The binder, an antibody Fv, covered a face of a YajQ family cyclic di-GMP-binding protein made up of a largely acidic helix, the loops beside it and the edge of a sheet. The effects described here come from structure prediction, so contacts and outcomes alike are computed and may not match real binding.

Target: MDMPSFDVVSELDKHEVTNAVENAVKELDRRYDLKGKGSFEFKEKELTVNLTAEAEFQLEAMIDILKLALVKRKIDVQCLEVKDAFASGKVMKQEATLKEGIDKELAKKIVAHIK

Starting Fv: VH: QVQLVQSGAEVKKPGSSVKVSCKASGGDVGFHALSWVRQAPGQGLEWMGWIIIASGSTNYAQKFQGRVIITADESSNTAYMELNSLKSEDTAVYYCAKLASSSSSSSSKSSGYGLDIWGQGTMVTVSS VL: DIVLTQTPLSLPVSLGDQASISCRSSQSLFDGFGRTYLHWYLQKPGQSPKLLIYKTSNRASGVPDRFSGSGSGTDFTLKISRVEAEDLGVYFCSQTTHSGTTTFGAGTKLELK

Folding the sequences together gives this model.
Amino acid sequence: MDMPSFDVVSELDKHEVTNAVENAVKELDRRYDLKGKGSFEFKEKELTVNLTAEAEFQLEAMIDILKLALVKRKIDVQCLEVKDAFASGKVMKQEATLKEGIDKELAKKIVAHIK
Amino acid sequence: QVQLVQSGAEVKKPGSSVKVSCKASGGDVGFHALSWVRQAPGQGLEWMGWIIIASGSTNYAQKFQGRVIITADESSNTAYMELNSLKSEDTAVYYCAKLASSSSSSSSKSSGYGLDIWGQGTMVTVSS
Amino acid sequence: DIVLTQTPLSLPVSLGDQASISCRSSQSLFDGFGRTYLHWYLQKPGQSPKLLIYKTSNRASGVPDRFSGSGSGTDFTLKISRVEAEDLGVYFCSQTTHSGTTTFGAGTKLELK
């Protein structure tokens, strides 16, 4: 079922995002320092990528991999909101969310409120 | 603030092994990588490998693969570097150093895999 | 592996001189976002190396602004606008690839004439 269209310039192509994440996973598995030690989990409905790794520097590398994969699919990396990394048991975790359409609707609310 | 304190100088015979310790204090380094770097007298710096203390995962320089073993004890916040089959060419100061990283999403410009904190060094002399 | 070539290997100076040290990489260090993973360290006599510049041009905490780094791809430069006595020692360039391996240049000794 299609979601109602927002008719927003910044609307993301979810198929291209999925392709970008799949390419990021392939690059992760090719890297000696990351293979078997980190993972991406893409939650399509939330447009959220959950990152897990053994160390902080690996999460930094994985964020760079993800951003490059998005750029190669012509997705604006300014849409990617990255939260602070945190420890969870014996691993490090981080959350990255792709923003979609909010700026146009927020701008409408601001104009209506000011007027 | 994190400090790295290494074990004392050692004199070894060719064919033996040496194990150097590096203890981190003043902060948790469990989710950081500790690198080992050596410097022969009057020479440059040579990277040997790193370890992630919490997981025990390692990455070795090709030159040292098969001769170096890097381990860690998470409970004591300590990493160890063992070099086997010592030769006179292994005479050097051995450093441990922490790979820079940050958990903050706003600090991407502050990381970059630089070695930001170094131990005092451990002189290992291999006498012929 | 990536080879870093430093020039000069010895740089005699007078205090107050401007100094320039070059580091050339055998392969591009470009990360695809216009950033490079080249670092500079200073090792003063009898001391451990200290991080001076990271990612080409970023000064580490406490490093005076007379130090500046520049370059891209394969060619990198460290400049000291006015050499002070505390700047004497050996400067190393270093790279860490996204594979986590690290290599160093051979070093440049900054010393008084």

Numbering is sequential along each chain. Binder residues carry VH or VL, and unlabelled residues are the target's. Initially, VH surrounded E56 and F57, while VL lay near D64 and L68.

## Design 1

VH L99M with VL G32R and S99K weakened the modelled interaction. The methionine still touched F57, and the lysine only grazed D33. The arginine paired with E27 but sat near R30, whose like charge may have offset that gain.

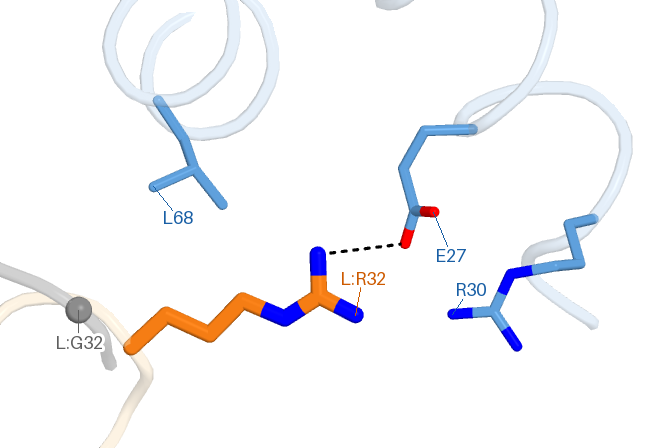
VL G32R near E27, R30 and L68, with the old side chain gray, the new one orange and target residues blue. Throughout, dashed lines are the polar contacts of just the one model drawn; the discussion ignores those that don't recur across predictions.

## Design 2

VL R35L raised computed binding and became the incumbent. A salt bridge to D64 gave way to hydrophobic contact with L68, while VH S110 picked up a hydrogen bond to D64. This stretch of helix apparently suited a nonpolar neighbour, with the aspartate satisfied from elsewhere.

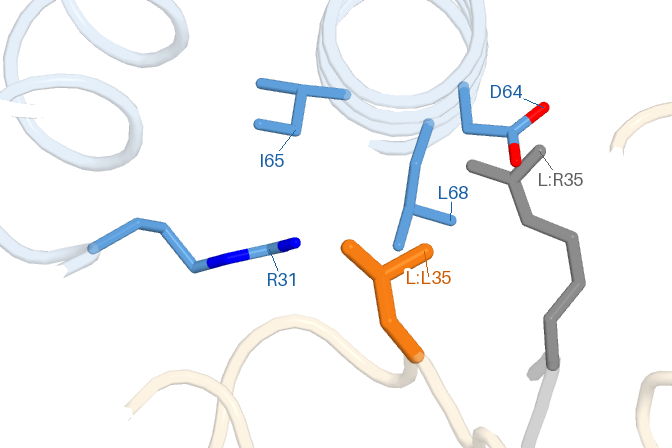
VL R35L near D64, I65 and L68, with the old binder overlaid on the new pose.

## Design 3

VH S101R was predicted to be severely damaging. The serine had hydrogen-bonded to E56 and touched F57. Arginine made a salt bridge to E56, but further along CDR-H3, contacts with A85 and V82 disappeared. Its bulk probably displaced the loop.

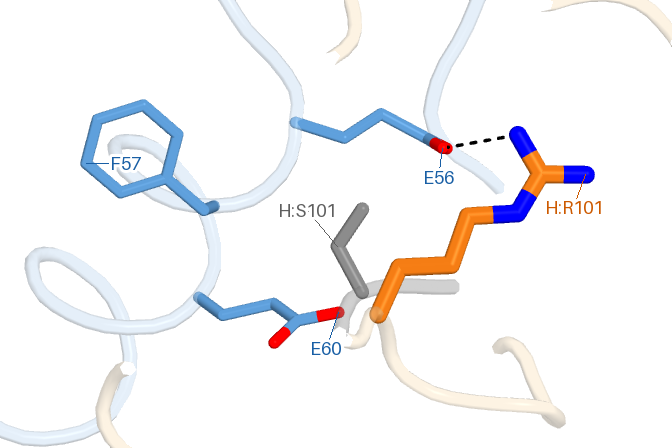
VH S101R beside E56, F57 and E60.

## Design 4

With VH S102I, computed binding fell sharply. The backbone hydrogen bond to E60 was lost, and VH S103 let go of A85. A branched side chain seems to have fitted poorly in this closely held segment.

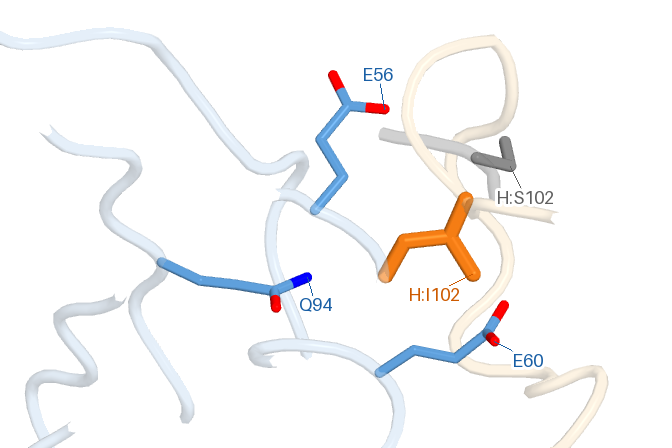
VH S102I among E56, E60 and Q94.

## Design 5

VH S111K and VL K55F together made the modelled interaction much weaker. The first lost a backbone hydrogen bond to E60, the second a salt bridge to D64, and neither replacement found a steady partner. Either loss on the acidic helix could have mattered.

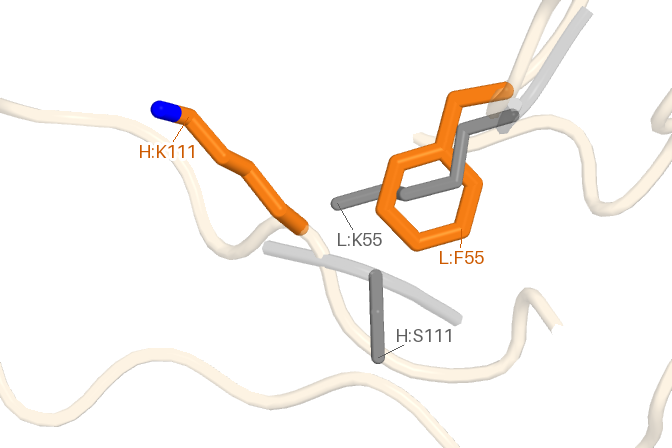
VH S111K and VL K55F, with the old binder overlaid on the new pose and no target residue close enough to draw.

## Design 6

Combining VH N59G and S111R with VL L35V lowered computed binding. The arginine kept the backbone bond to E60, and the valine touched D64 and L68. Glycine gave up most of the contact with Y32, a plausible cost, though it was not tested alone.

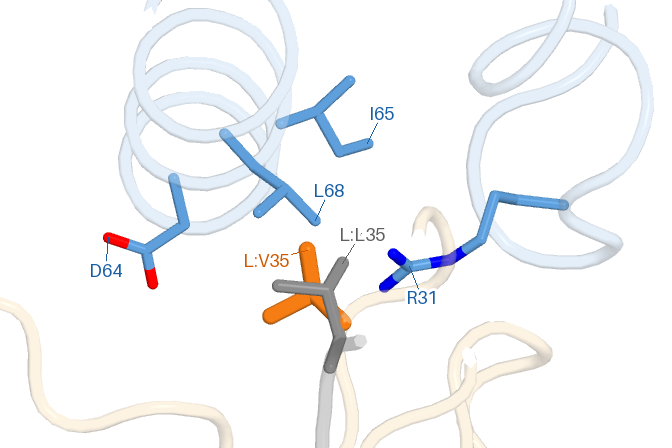
VL L35V near R31, D64, I65 and L68.

## Design 7

VL G32S, F33L and Y37R were predicted to be damaging as a set. The serine lost a backbone bond to K72, and the leucine covered less surface than the ring, which had touched E27, I65, L68 and A69. The arginine traded contact with R31 for a salt bridge to D64, evidently without making up the deficit.

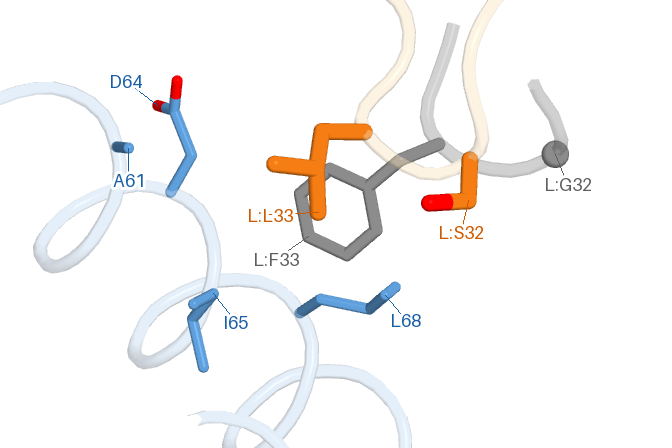
VL F33L and G32S near D64, I65 and L68, with the old binder overlaid on the new pose.

## Design 8

The modelled interaction weakened with VH S105T and S111L. The leucine preserved the backbone bond to E60. VH S105 had hydrogen-bonded to D84 and the V82 backbone, whereas threonine merely brushed D84, suggesting little room for an extra methyl group.

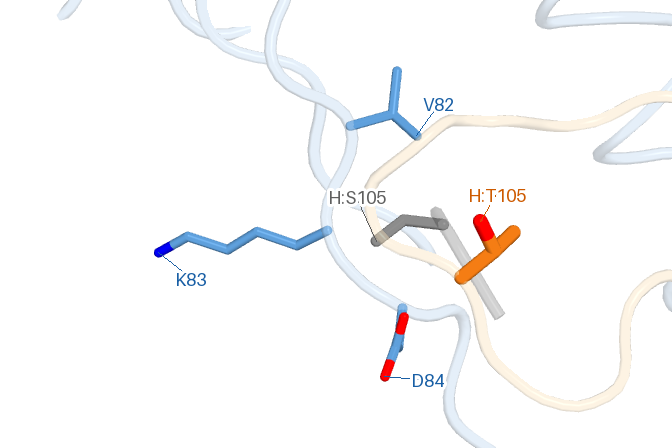
VH S105T beside V82, K83 and D84.

## Design 9

VL L35F with H98T was predicted to be advantageous, and the pair entered the incumbent. Phenylalanine extended the leucine's contact with L68 to D64 and I65. Threonine shed the histidine's contacts with R30 and R31 but kept the backbone bond to Y32. Broader coverage of the helix may have helped, though the two contributions cannot be separated.

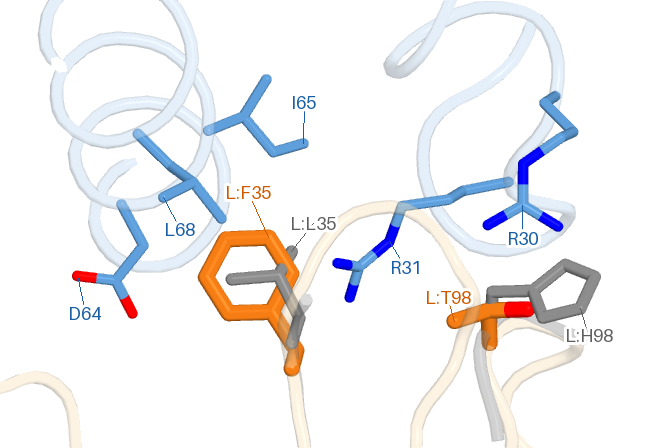
VL H98T and L35F with R30, R31, D64, I65 and L68.

## Design 10

VH I52F, S103L and S110W sent computed binding far down. The tryptophan spread over the helix but lacked the serine's hydrogen bond to D64, and the phenylalanine swapped E54 and A55 for Y32 and D33. The leucine left A85, and VH F31 lost its hold on E56, A87 and K90. The added bulk seems to have pried the binder from the sheet edge.

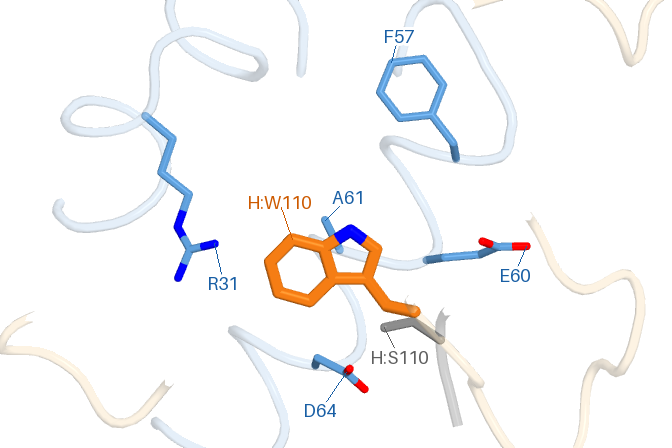
VH S110W among R31, F57, E60, A61 and D64.

## Design 11

VH S57F alone greatly weakened the modelled interaction. A hydrogen bond to E54 was exchanged for contact with K37, while VH S55 slipped off E54 and VH S110 lost its bond to D64. In this setting, the ring apparently did not repay the lost polar contacts.

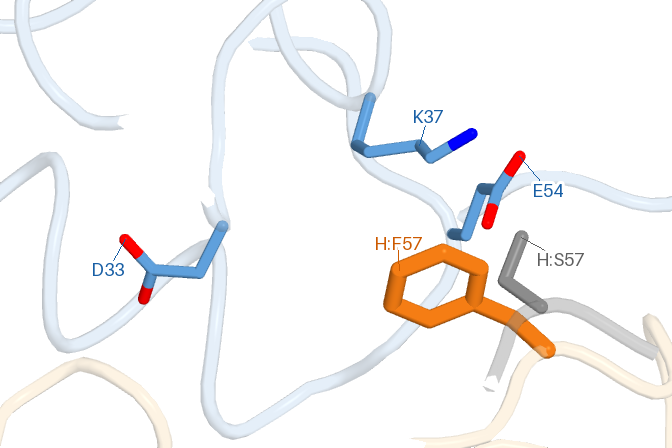
VH S57F near D33, K37 and E54.

## Design 12

Computed binding dropped steeply with VL Y37V. The tyrosine had lain against R31 and hydrogen-bonded to it, while valine, presumably too short, made no steady contact. VH contacts with Y32 and D33 went too, so the tyrosine may have steadied the fit against this whole loop.

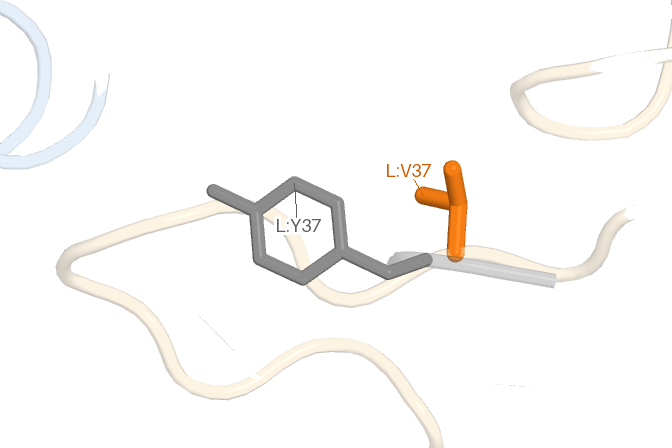
VL Y37V, with the old binder overlaid on the new pose and no target residue close enough to draw.

## Design 13

VH F31I and S103P with VL F33W were predicted to be highly damaging. The tryptophan kept most of its predecessor's contacts, but the isoleucine no longer reached A87, K90 or V91 and lost the backbone bond to E56. Proline, which has no amide hydrogen to donate, lost the pairing with A85.

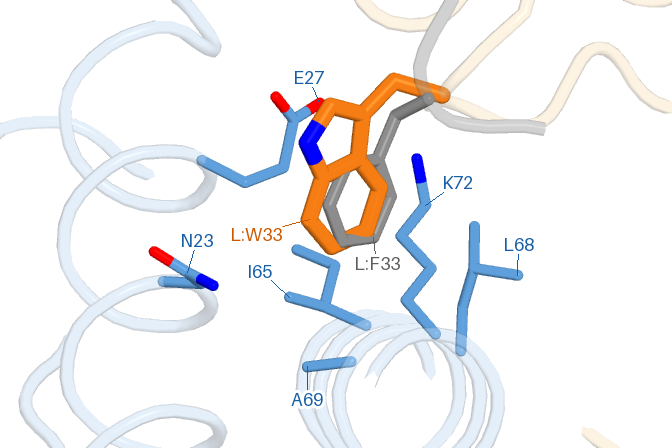
VL F33W near E27, L68, A69 and K72.

## Design 14

VH S110E with VL D31L reduced computed binding. Neither new residue held a steady contact, and the pose shifted. The leucine removed a like charge near E27, but the glutamate replaced a hydrogen bond to D64 with a charge that D64 and E60 would probably repel.

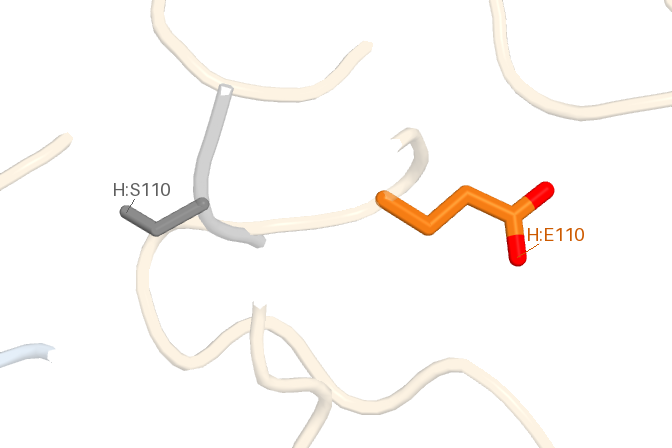
VH S110E, with the old binder overlaid on the new pose and no target residue close enough to draw.

## Design 15

VL G34I and T98W made the modelled interaction weaker. The isoleucine reached I65, and the tryptophan touched R31, L34 and A61. However, the threonine's backbone bond to Y32 vanished along with VH contacts to Y32 and D33, as though the larger residues had pushed the binder off that loop.

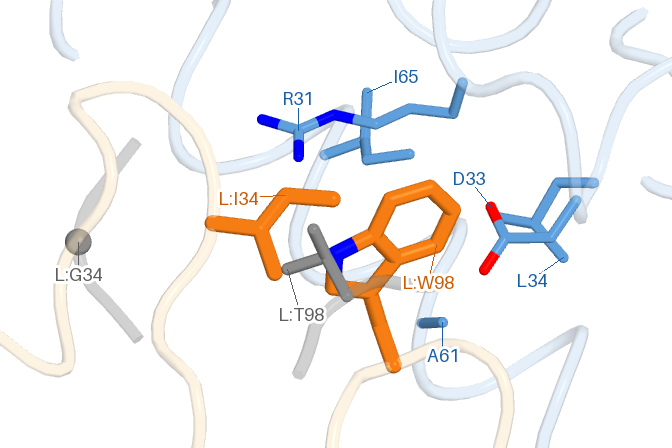
VL T98W and G34I among R31, D33, L34, A61 and I65.

## Design 16

For VH S110L with VL Y37I, computed binding was far lower. The hydrogen bonds to D64 and R31 were both lost, and neither aliphatic replacement engaged the target steadily. This resembled the result of VL Y37V, although the leucine may have shared the cost.

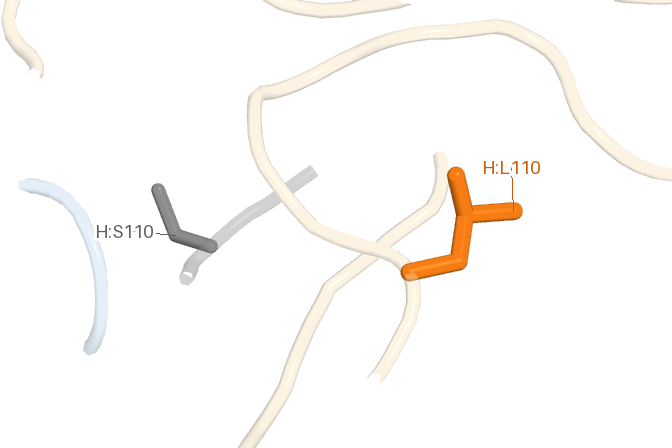
VH S110L, with the old binder overlaid on the new pose and no target residue close enough to draw.

## Design 17

VH A54S, S57F and S110K strengthened the modelled interaction and were carried forward. The new serine only skimmed E54, while the lysine turned a hydrogen bond to D64 into a salt bridge. The phenylalanine gave up the bond to E54 but now lay against Y32 and D33 as well as K37, and the VH T58 backbone bonded to Y32. Since VH S57F alone had fared so poorly on the same incumbent, its companions evidently changed the balance. The lysine is the chemically likelier contributor, but neither was tested singly.

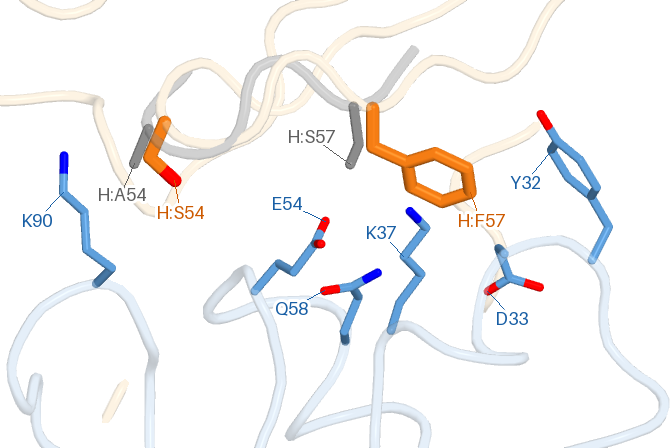
VH S57F and A54S near Y32, D33, K37 and E54.

## What the target wants

Design 17 was the best overall, with a confidently modelled interface and much stronger predicted binding than the start. It carried VH A54S, S57F and S110K, and VL R35F and H98T.

Final Fv: VH: QVQLVQSGAEVKKPGSSVKVSCKASGGDVGFHALSWVRQAPGQGLEWMGWIIISSGFTNYAQKFQGRVIITADESSNTAYMELNSLKSEDTAVYYCAKLASSSSSSSSKKSGYGLDIWGQGTMVTVSS VL: DIVLTQTPLSLPVSLGDQASISCRSSQSLFDGFGFTYLHWYLQKPGQSPKLLIYKTSNRASGVPDRFSGSGSGTDFTLKISRVEAEDLGVYFCSQTTTSGTTTFGAGTKLELK

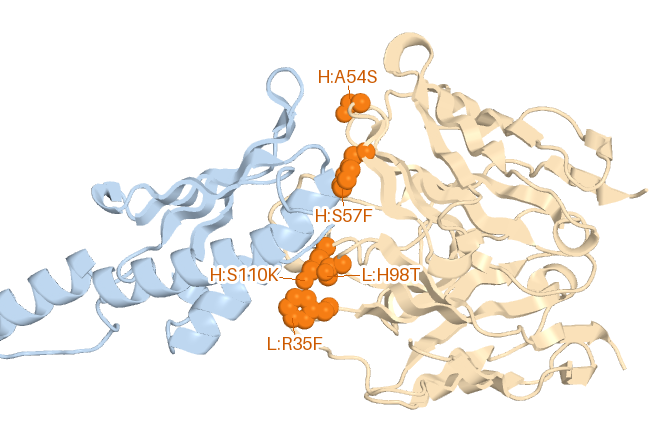
The final complex, with the target pale blue, the binder pale orange and the side chains changed from the start shown as orange spheres.

The predictions favor a hydrophobic collar around F57, supplied by VH A33, W50, I52, L99 and Y113, and an aromatic at VH 31 to cover A87 and K90 through M92. They favor small serines at VH 101, 102, 103 and 105, letting CDR-H3 hydrogen-bond to E56, E60, V82, D84 and A85. Opposite D64, VH 110 did best as lysine or serine, and the loop from R31 to D33 was served by VL T98, VL S99 and, in the final combination only, VH F57.

The predictions also favor a hydrophobic residue at VL 35 and keeping VL Y37, although neither held a steady contact in the final model, where VL F33 met K67, V71 and V77. They argue against bulk in VH 101 to 105, an acid facing E60 and D64, and a short aliphatic residue at VL 37. A new salt bridge did not pay in the models when it came at the expense of the surrounding fit.